# A helical minibinder against an RNA polymerase sigma-like factor

A tryptophan stands out on one helix of the target, an RNA polymerase sigma-like factor, offering a binder both a broad ring and a hydrogen-bond donor. The starting design is a 63-residue minibinder with two helices. However reasonable they look, all structures and binding effects here are computed predictions, not measurements.

Target sequence: MTKPVKNNYINNGDFLDALISYKKSCDLAKTSGSSKPQIPNYIGECFLKIAENLAKRPNFYAYTFKEEMVSDAIENMLMYFENFDPEKSKNPFAYFTQISWYAFVRRIAKEKKQQYIKYKVTESFGALDEGELLELGNGEIKQLEVYENMYDFIEKYEETEFKKKPLNEKTKGVELFMDEIIEQSLGETNE

Starting binder: GPPLEGETEEERQLRFHEETFDAFDVFHERMVAIALSGENVQENMAAVQEQLMEELQEIEERN

Predicted complex (target, then binder):
Amino acid sequence: MTKPVKNNYINNGDFLDALISYKKSCDLAKTSGSSKPQIPNYIGECFLKIAENLAKRPNFYAYTFKEEMVSDAIENMLMYFENFDPEKSKNPFAYFTQISWYAFVRRIAKEKKQQYIKYKVTESFGALDEGELLELGNGEIKQLEVYENMYDFIEKYEETEFKKKPLNEKTKGVELFMDEIIEQSLGETNE
Amino acid sequence: GPPLEGETEEERQLRFHEETFDAFDVFHERMVAIALSGENVQENMAAVQEQLMEELQEIEERN
């Protein structure tokens, strides 16, 4: 019988050693003309633990698309992990937590934009079939709370996003921050 | 850094990770506040990024 093991445990030294070892294996394969070795399962497990645990933090736990956030973070960690330089840092946990944080914020901004577009299309065509929206049990006709939430979302989004373009060029909201970071890193060209 | 009295190596590593996540929680809140204010955003976000790097260094050194 095995005792339960804590799923969030990562030994930072073991993680660092695995990253260094993989880098050496890649260099050896390149020198000998061999194909690039597959990423060890352990490194992938570390990435998953970091992303899943960050998604449980107070600033993220309430989002309904956390699976997408985690998937994006893992994709980014896999795309950029060779940029981790063990000569400059002995803390891979913080490094990959930061990659995960940026991936989460980018996903959040994308989802808010998509929800805004969806609501504006719905607003443009009017409500969904009123029969579906107004029949809620005993036949009493009531406006659904979903309409109120939709208009509140549209109003808040437009107030925030349209203020992003003031005459004085001030930046606005998390979405603008993400665009700036991506442009500086040229990450959009290779994501 | 040294373990606390009675702390296992696994518990020390978990504490290190929790401290790291706490730093990112504060960083997030600061970044959101700057973005919502719209004032001196580039300068203020750079300063908050530097504060995060300093805190992460301190966490590593004491653990």
């Amino acid at each position: 019988m095995t005792k339960p093991v804590k799923n969030n445990y990562i030994n930072n030294g073991d993680f660092l050693d695995a990253l260094i070892s993989y880098k050496k294996s890649c260099d050896l394969a390149k020198t000998s003309g061999s194909s690039k070795p597959q990423i060890p399962n352990y490194i992938g497990e570390c990435f998953l633990k970091i992303a899943e645990n960050l998604a449980k933090r107070p600033n993220f736990y309430a989002y309904t698309f956390k699976e997408e956030m985690v998937s994006d973070a893992i994709e980014n960690m896999l795309m950029y992990f060779e940029n981790f330089d063990p000569e400059k840092s002995k803390n891979p946990f913080a490094y990959f937590t930061q990659i995960s944080w940026y991936a989460f914020v980018r996903r959040i901004a994308k989802e808010k934009k998509q929800q805004y577009i969806k609501y504006k299309v719905t607003e443009s065509f009017g409500a969904l079939d009123e029969g579906e929206l107004l029949e809620l049990g005993n036949g009493e006709i009531k406006q659904l709370e979903v309409y109120e939430n939709m208009y509140d979302f549209i109003e808040k989004y437009e107030e925030t996003e349209f203020k992003k373009k003031p005459l004085n060029e001030k930046t606005k909201g998390v979405e603008l921050f993400m665009d700036e970071i991506i442009e500086q890193s040229l990450g959009e060209t290779n994501e | 850094g040294p373990p606390l009295e009675g702390e296992t190596e696994e518990e020390r590593q978990l504490r290190f990770h929790e401290e790291t996540f706490d730093a990112f929680d504060v960083f997030h809140e600061r970044m959101v506040a700057i973005a919502l204010s719209g004032e001196n955003v580039q300068e203020n976000m750079a300063a908050v990024q530097e504060q995060l790097m300093e805190e992460l260094q301190e966490i590593e050194e004491r653990n």

Target residues are always marked as such, and all others belong to the binder. Each step edits the incumbent, the best design so far, and is compared with it.

## The aromatic core and its flanks

Step 1 combines L14E in helix 1 with E60F in helix 2 and is predicted to be severely damaging. L14 rests against target N8 and Y9, while E60 only grazes target K90 and N91. The variant has no reliable placement, so its contacts cannot explain the loss.

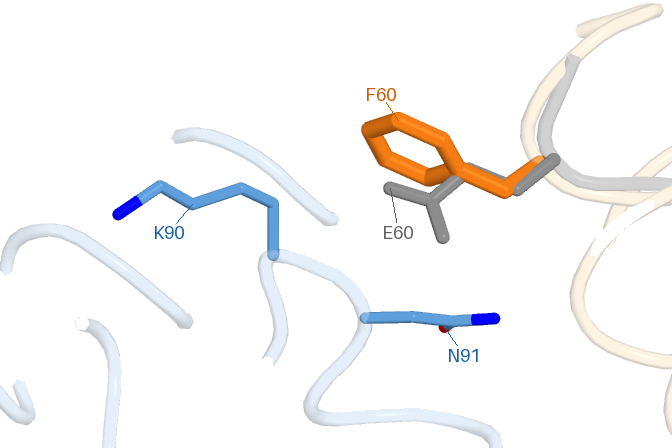
E60F is overlaid on the earlier pose near target K90 and N91, with the old side chain gray, the new one orange and target residues blue. The close-ups each come from a single predicted structure, whose polar contacts are dashed; the text follows the consensus of the predictions, so the two can differ.

Step 2, F21Y with E60Q, is also predicted to be very damaging. F21 nestles among target N53, L54, R57, F93 and T97. No convincing complex emerges. A hydroxyl may be hard to bury in that largely nonpolar pocket, though the edit at 60 could contribute.

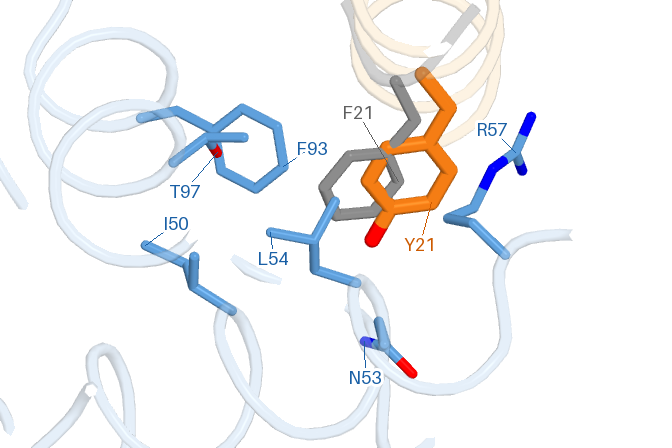
F21Y is overlaid on the earlier pose among target I50, N53, L54, R57, F93 and T97.

Step 3 makes F24A alone, and the prediction is strongly damaging. The helix 1 ring lies against target T97, Q98 and W101, the site's tryptophan. Alanine probably leaves that surface uncovered, and the binder's placement becomes uncertain.

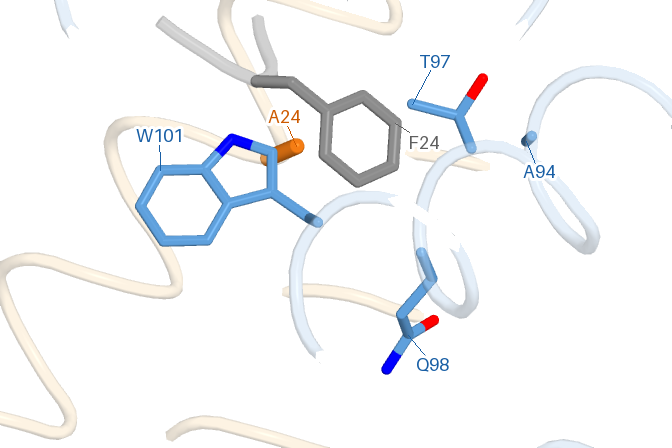
F24A is shown with target A94, T97, Q98 and W101.

Step 4 brings together L14E, M53Q and E60F, a set predicted to be advantageous. E14 keeps contact with target Y9 but not N8, and F60 settles against target K90 and N91. Where M53 only brushed target Q98, Q53 forms a hydrogen bond. Elsewhere, F16 gains target F93 and H17 gains target Y9, while T20 loses target A94.

Only M53Q separates this variant from step 1, so it makes the difference in this background, plausibly by pairing two amides. Whether the other two edits help is unresolved. All three pass into the new incumbent.

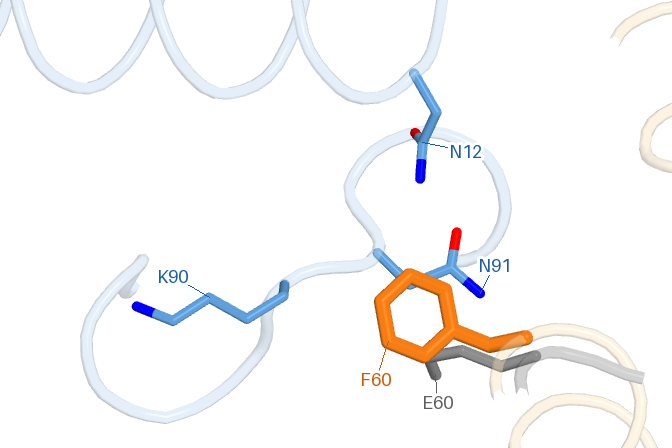
E60F is shown with target N12, K90 and N91.

## Along the two helices

For step 5, T20I, A35L and M45L are predicted to be highly damaging. I20 extends the threonine's contact with target F93 to target A94 and T97. Two positions without steady partners acquire them: L35 makes a backbone hydrogen bond to target K164, and L45 meets target F177. However, F16 loses target F93, and H28 loses both target F60 and its hydrogen bond to target W101. These central losses may outweigh the gains.

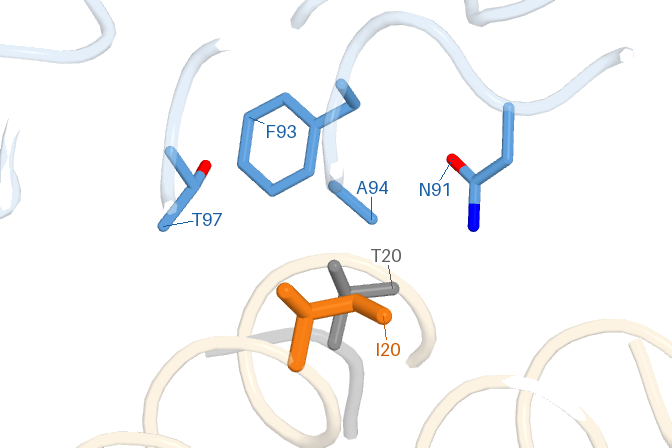
T20I is shown with target N91, F93, A94 and T97.

Step 6 introduces E10L, E29V and L56Q, with a markedly damaging predicted effect. L10 lies more fully against target N7, V29 gives up a faint contact with target N59, and Q56 stays on target A94. The binder shifts, losing the hydrogen bond from Q13 to target N12 and the contact of M31 with target W101. A polar amide may suit the target alanine less well than leucine does, but no edit is isolated.

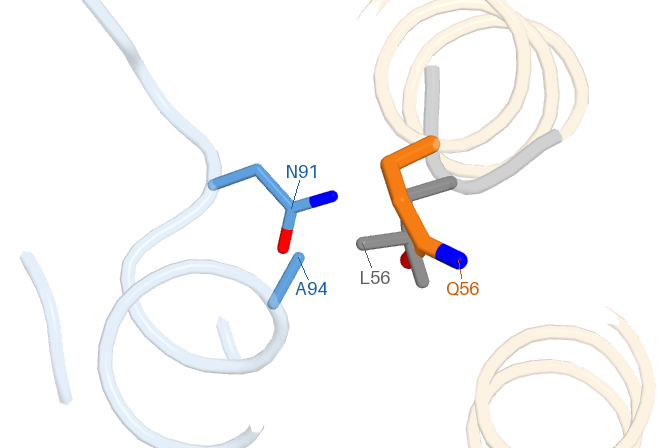
L56Q is shown with target N91 and A94.

## Polar contacts and the rim

Step 7 tries D25E, G38I and Q49M, which are predicted to be severely damaging. In the incumbent, D25 forms a salt bridge with target R57 and a backbone hydrogen bond to target N59. Q49 hydrogen-bonds to target Y102, and loop residue G38 skims target K165. The variant cannot be placed with confidence. Methionine cannot replace the amide's bond, a longer acid may fit poorly, and isoleucine may strain the turn.

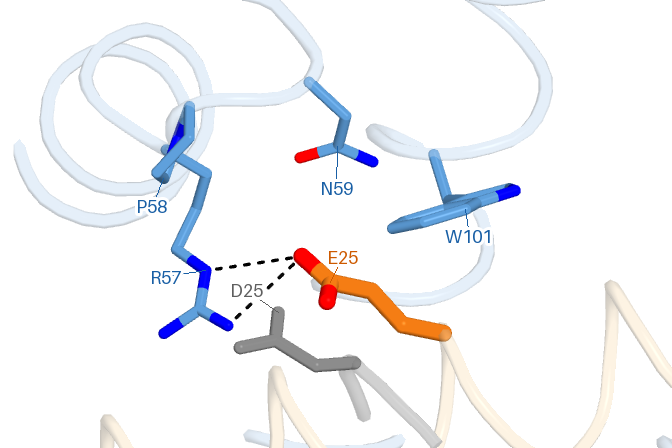
D25E is shown with target R57, P58, N59 and W101.

In step 8, the prediction for E10I, Q13Y and L36Q, all in helix 1, is very damaging. Q13 lies on target N11 and hydrogen-bonds to the backbone of target N12, whereas E10 and L36 scarcely reach target N7 and T160, respectively. Replacing that amide with a bulky ring is a possible cause, though there is no dependable pose to check.

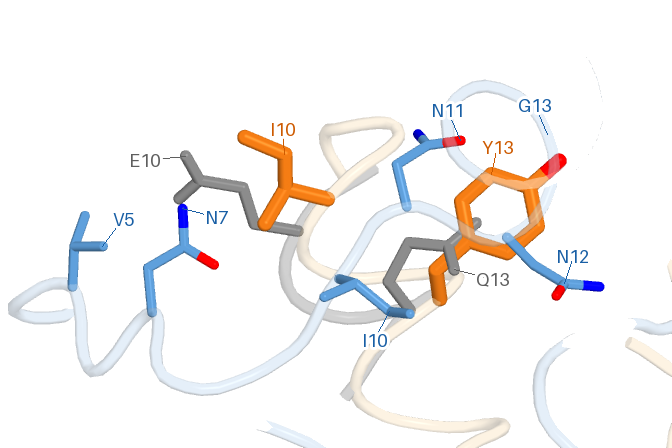
Q13Y and E10I are overlaid on the earlier pose near target N7, I10, N11 and N12.

Step 9 makes E9I, E11L and F60A and is predicted to be strongly damaging. E9 hydrogen-bonds to target N11, E11 has no lasting partner, and F60 covers target K90 and N91. The resulting pose is uncertain, perhaps because a polar contact and a ring disappear together while exposed surface becomes greasier.

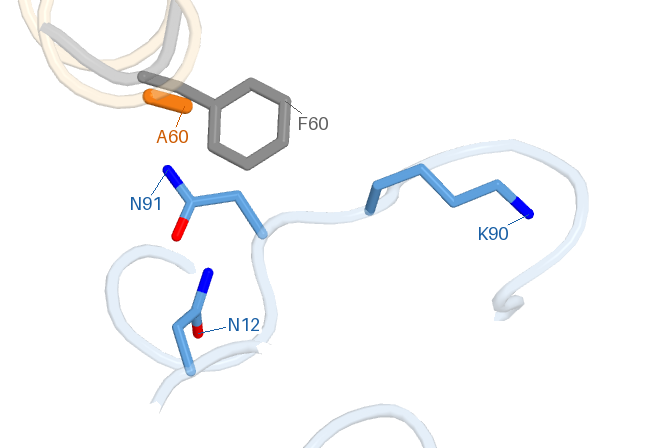
F60A is overlaid on the earlier pose near target N12, K90 and N91.

## Around the target's tryptophan

F16L, M31F and L56D make up step 10, predicted to be highly damaging. F16 contacts target N12 and F93, M31 leans on target W101, and L56 covers target A94. No trustworthy arrangement results. A rigid ring could crowd the tryptophan, and a carboxylate beside alanine would shed water without gaining a partner.

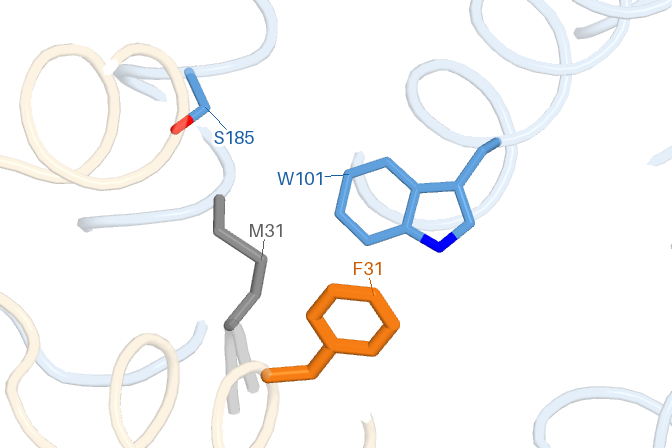
M31F is overlaid on the earlier pose near target W101 and S185.

Step 11 applies E14I, T20I and F27S, and the predicted result is severely damaging. The original residues touch target Y9, F93 and W101, respectively, and their replacements cannot be reliably located. Serine probably uncovers part of the tryptophan. T20I now features in two damaging sets, but never alone.

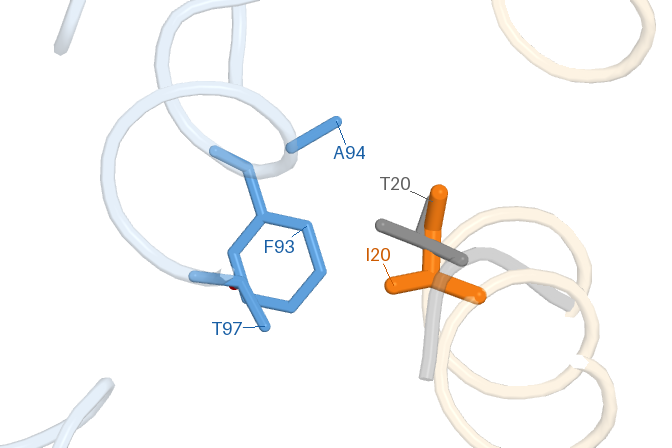
T20I is shown with target F93, A94 and T97.

## The helix ends and connecting loop

Step 12, with E29R, E39K and F60Y, is predicted to be very damaging. E29 hardly meets target N59, loop residue E39 has no stable contact, and F60 rests on target K90 and N91. With the pose unresolved, the effect of two charge reversals cannot be separated from that of the added hydroxyl.

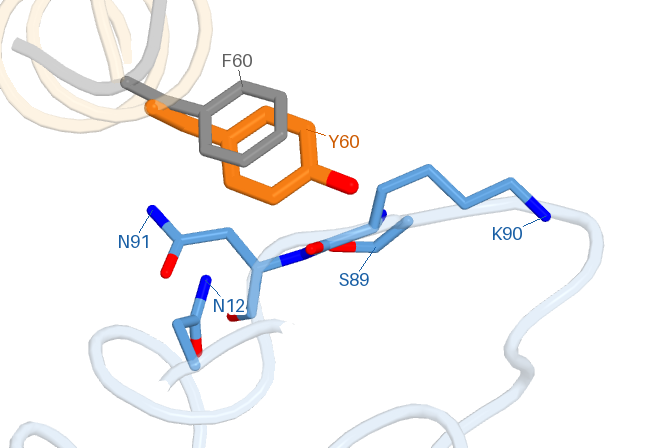
F60Y is overlaid on the earlier pose near target N12, S89, K90 and N91.

Pairing L36F with L56S in step 13 is predicted to be strongly damaging. L36 only brushes target T160, while L56 sits against target A94. The variant finds no clear placement. All three polar replacements of L56 occur in damaging sets, which suggests a need for nonpolar bulk, although each comes with other edits.

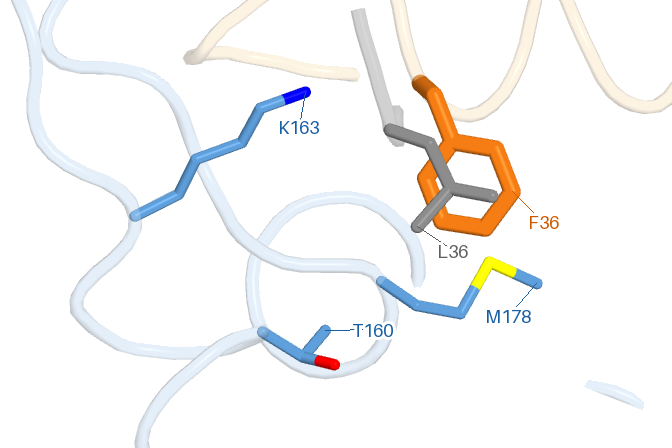
L36F is overlaid on the earlier pose near target T160, K163 and M178.

## Beside the target's N-terminal segment

Step 14 is the single edit F16M, predicted to be advantageous. Methionine keeps the ring's partners, target N12 and F93, while the binder shifts and T20 regains target A94. The flexible side chain may let helix 1 seat more comfortably. M16 joins the incumbent.

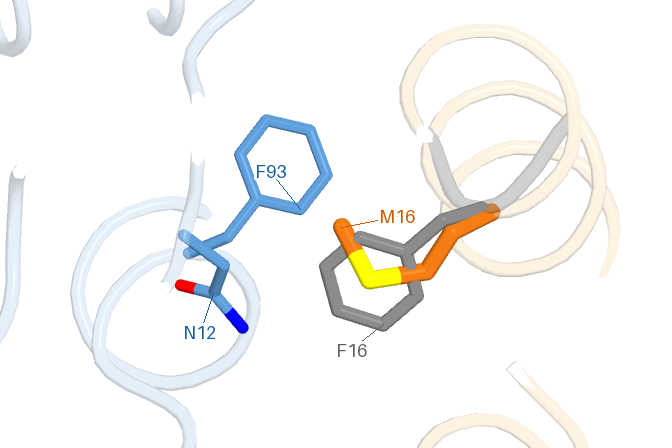
F16M is shown near target N12 and F93, with the old binder overlaid on the new pose.

Step 15 couples H17Q with M45F, and the prediction is advantageous. Q17 preserves the histidine's contacts with target Y9, I10 and F93, including the hydrogen bond to the backbone of target I10. On helix 2, M45 by now touches target M150 and F153, and F45 adds target N149. H28 gains packing and a hydrogen bond with target Y147, D25 adds packing against target R57, and M16 loses target F93. A ring may fill the nonpolar patch better, but the two edits are not tested apart. Both are kept.

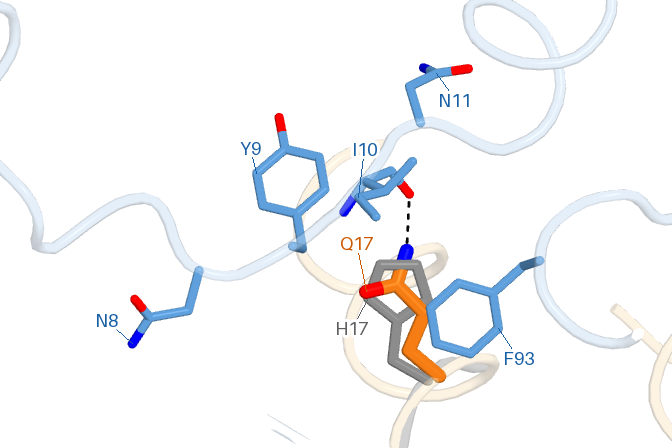
H17Q is shown with target N8, Y9, I10, N11 and F93.

## The whole interface

The best design carries L14E, F16M, H17Q, M45F, M53Q and E60F, together predicted to be highly advantageous over the start.

Final binder: GPPLEGETEEERQERMQEETFDAFDVFHERMVAIALSGENVQENFAAVQEQLQEELQEIFERN

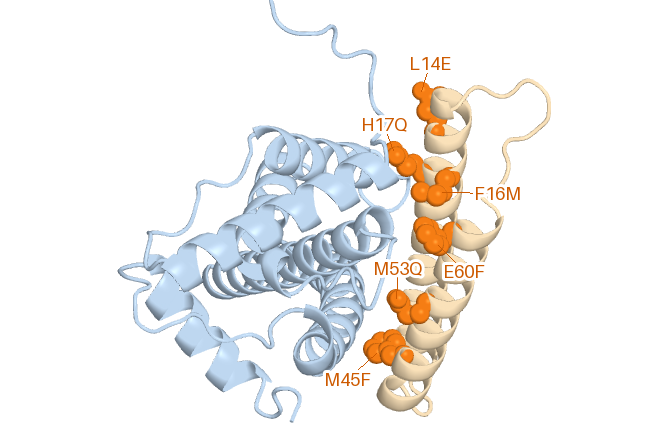
The final complex shows the target in pale blue and the binder in pale orange, with side chains that differ from the start as orange spheres.

The predictions favor an aromatic core on helix 1, with F21 in the pocket around target L54 and F93, and F24, F27 and H28 joining M31 around target W101. The evidence for a large side chain is most direct at 24. Beside this core, the modelled interface uses acids at 18, 22 and 25 for target R57, amides at 13 and 17 for the target backbone, and a flexible methionine at 16.

On helix 2, the favored design has rings at 45 and 60, facing target F153 and K90 respectively, leucine at 56 over target A94, and glutamines at 49 and 53 to hydrogen-bond with target Q98.

The predictions argue against trimming F24 to alanine. Less directly, they discourage shrinking F27 or F60, adding a hydroxyl at 21 or 60, making 56 polar, and gaining peripheral contacts at the expense of those with target W101.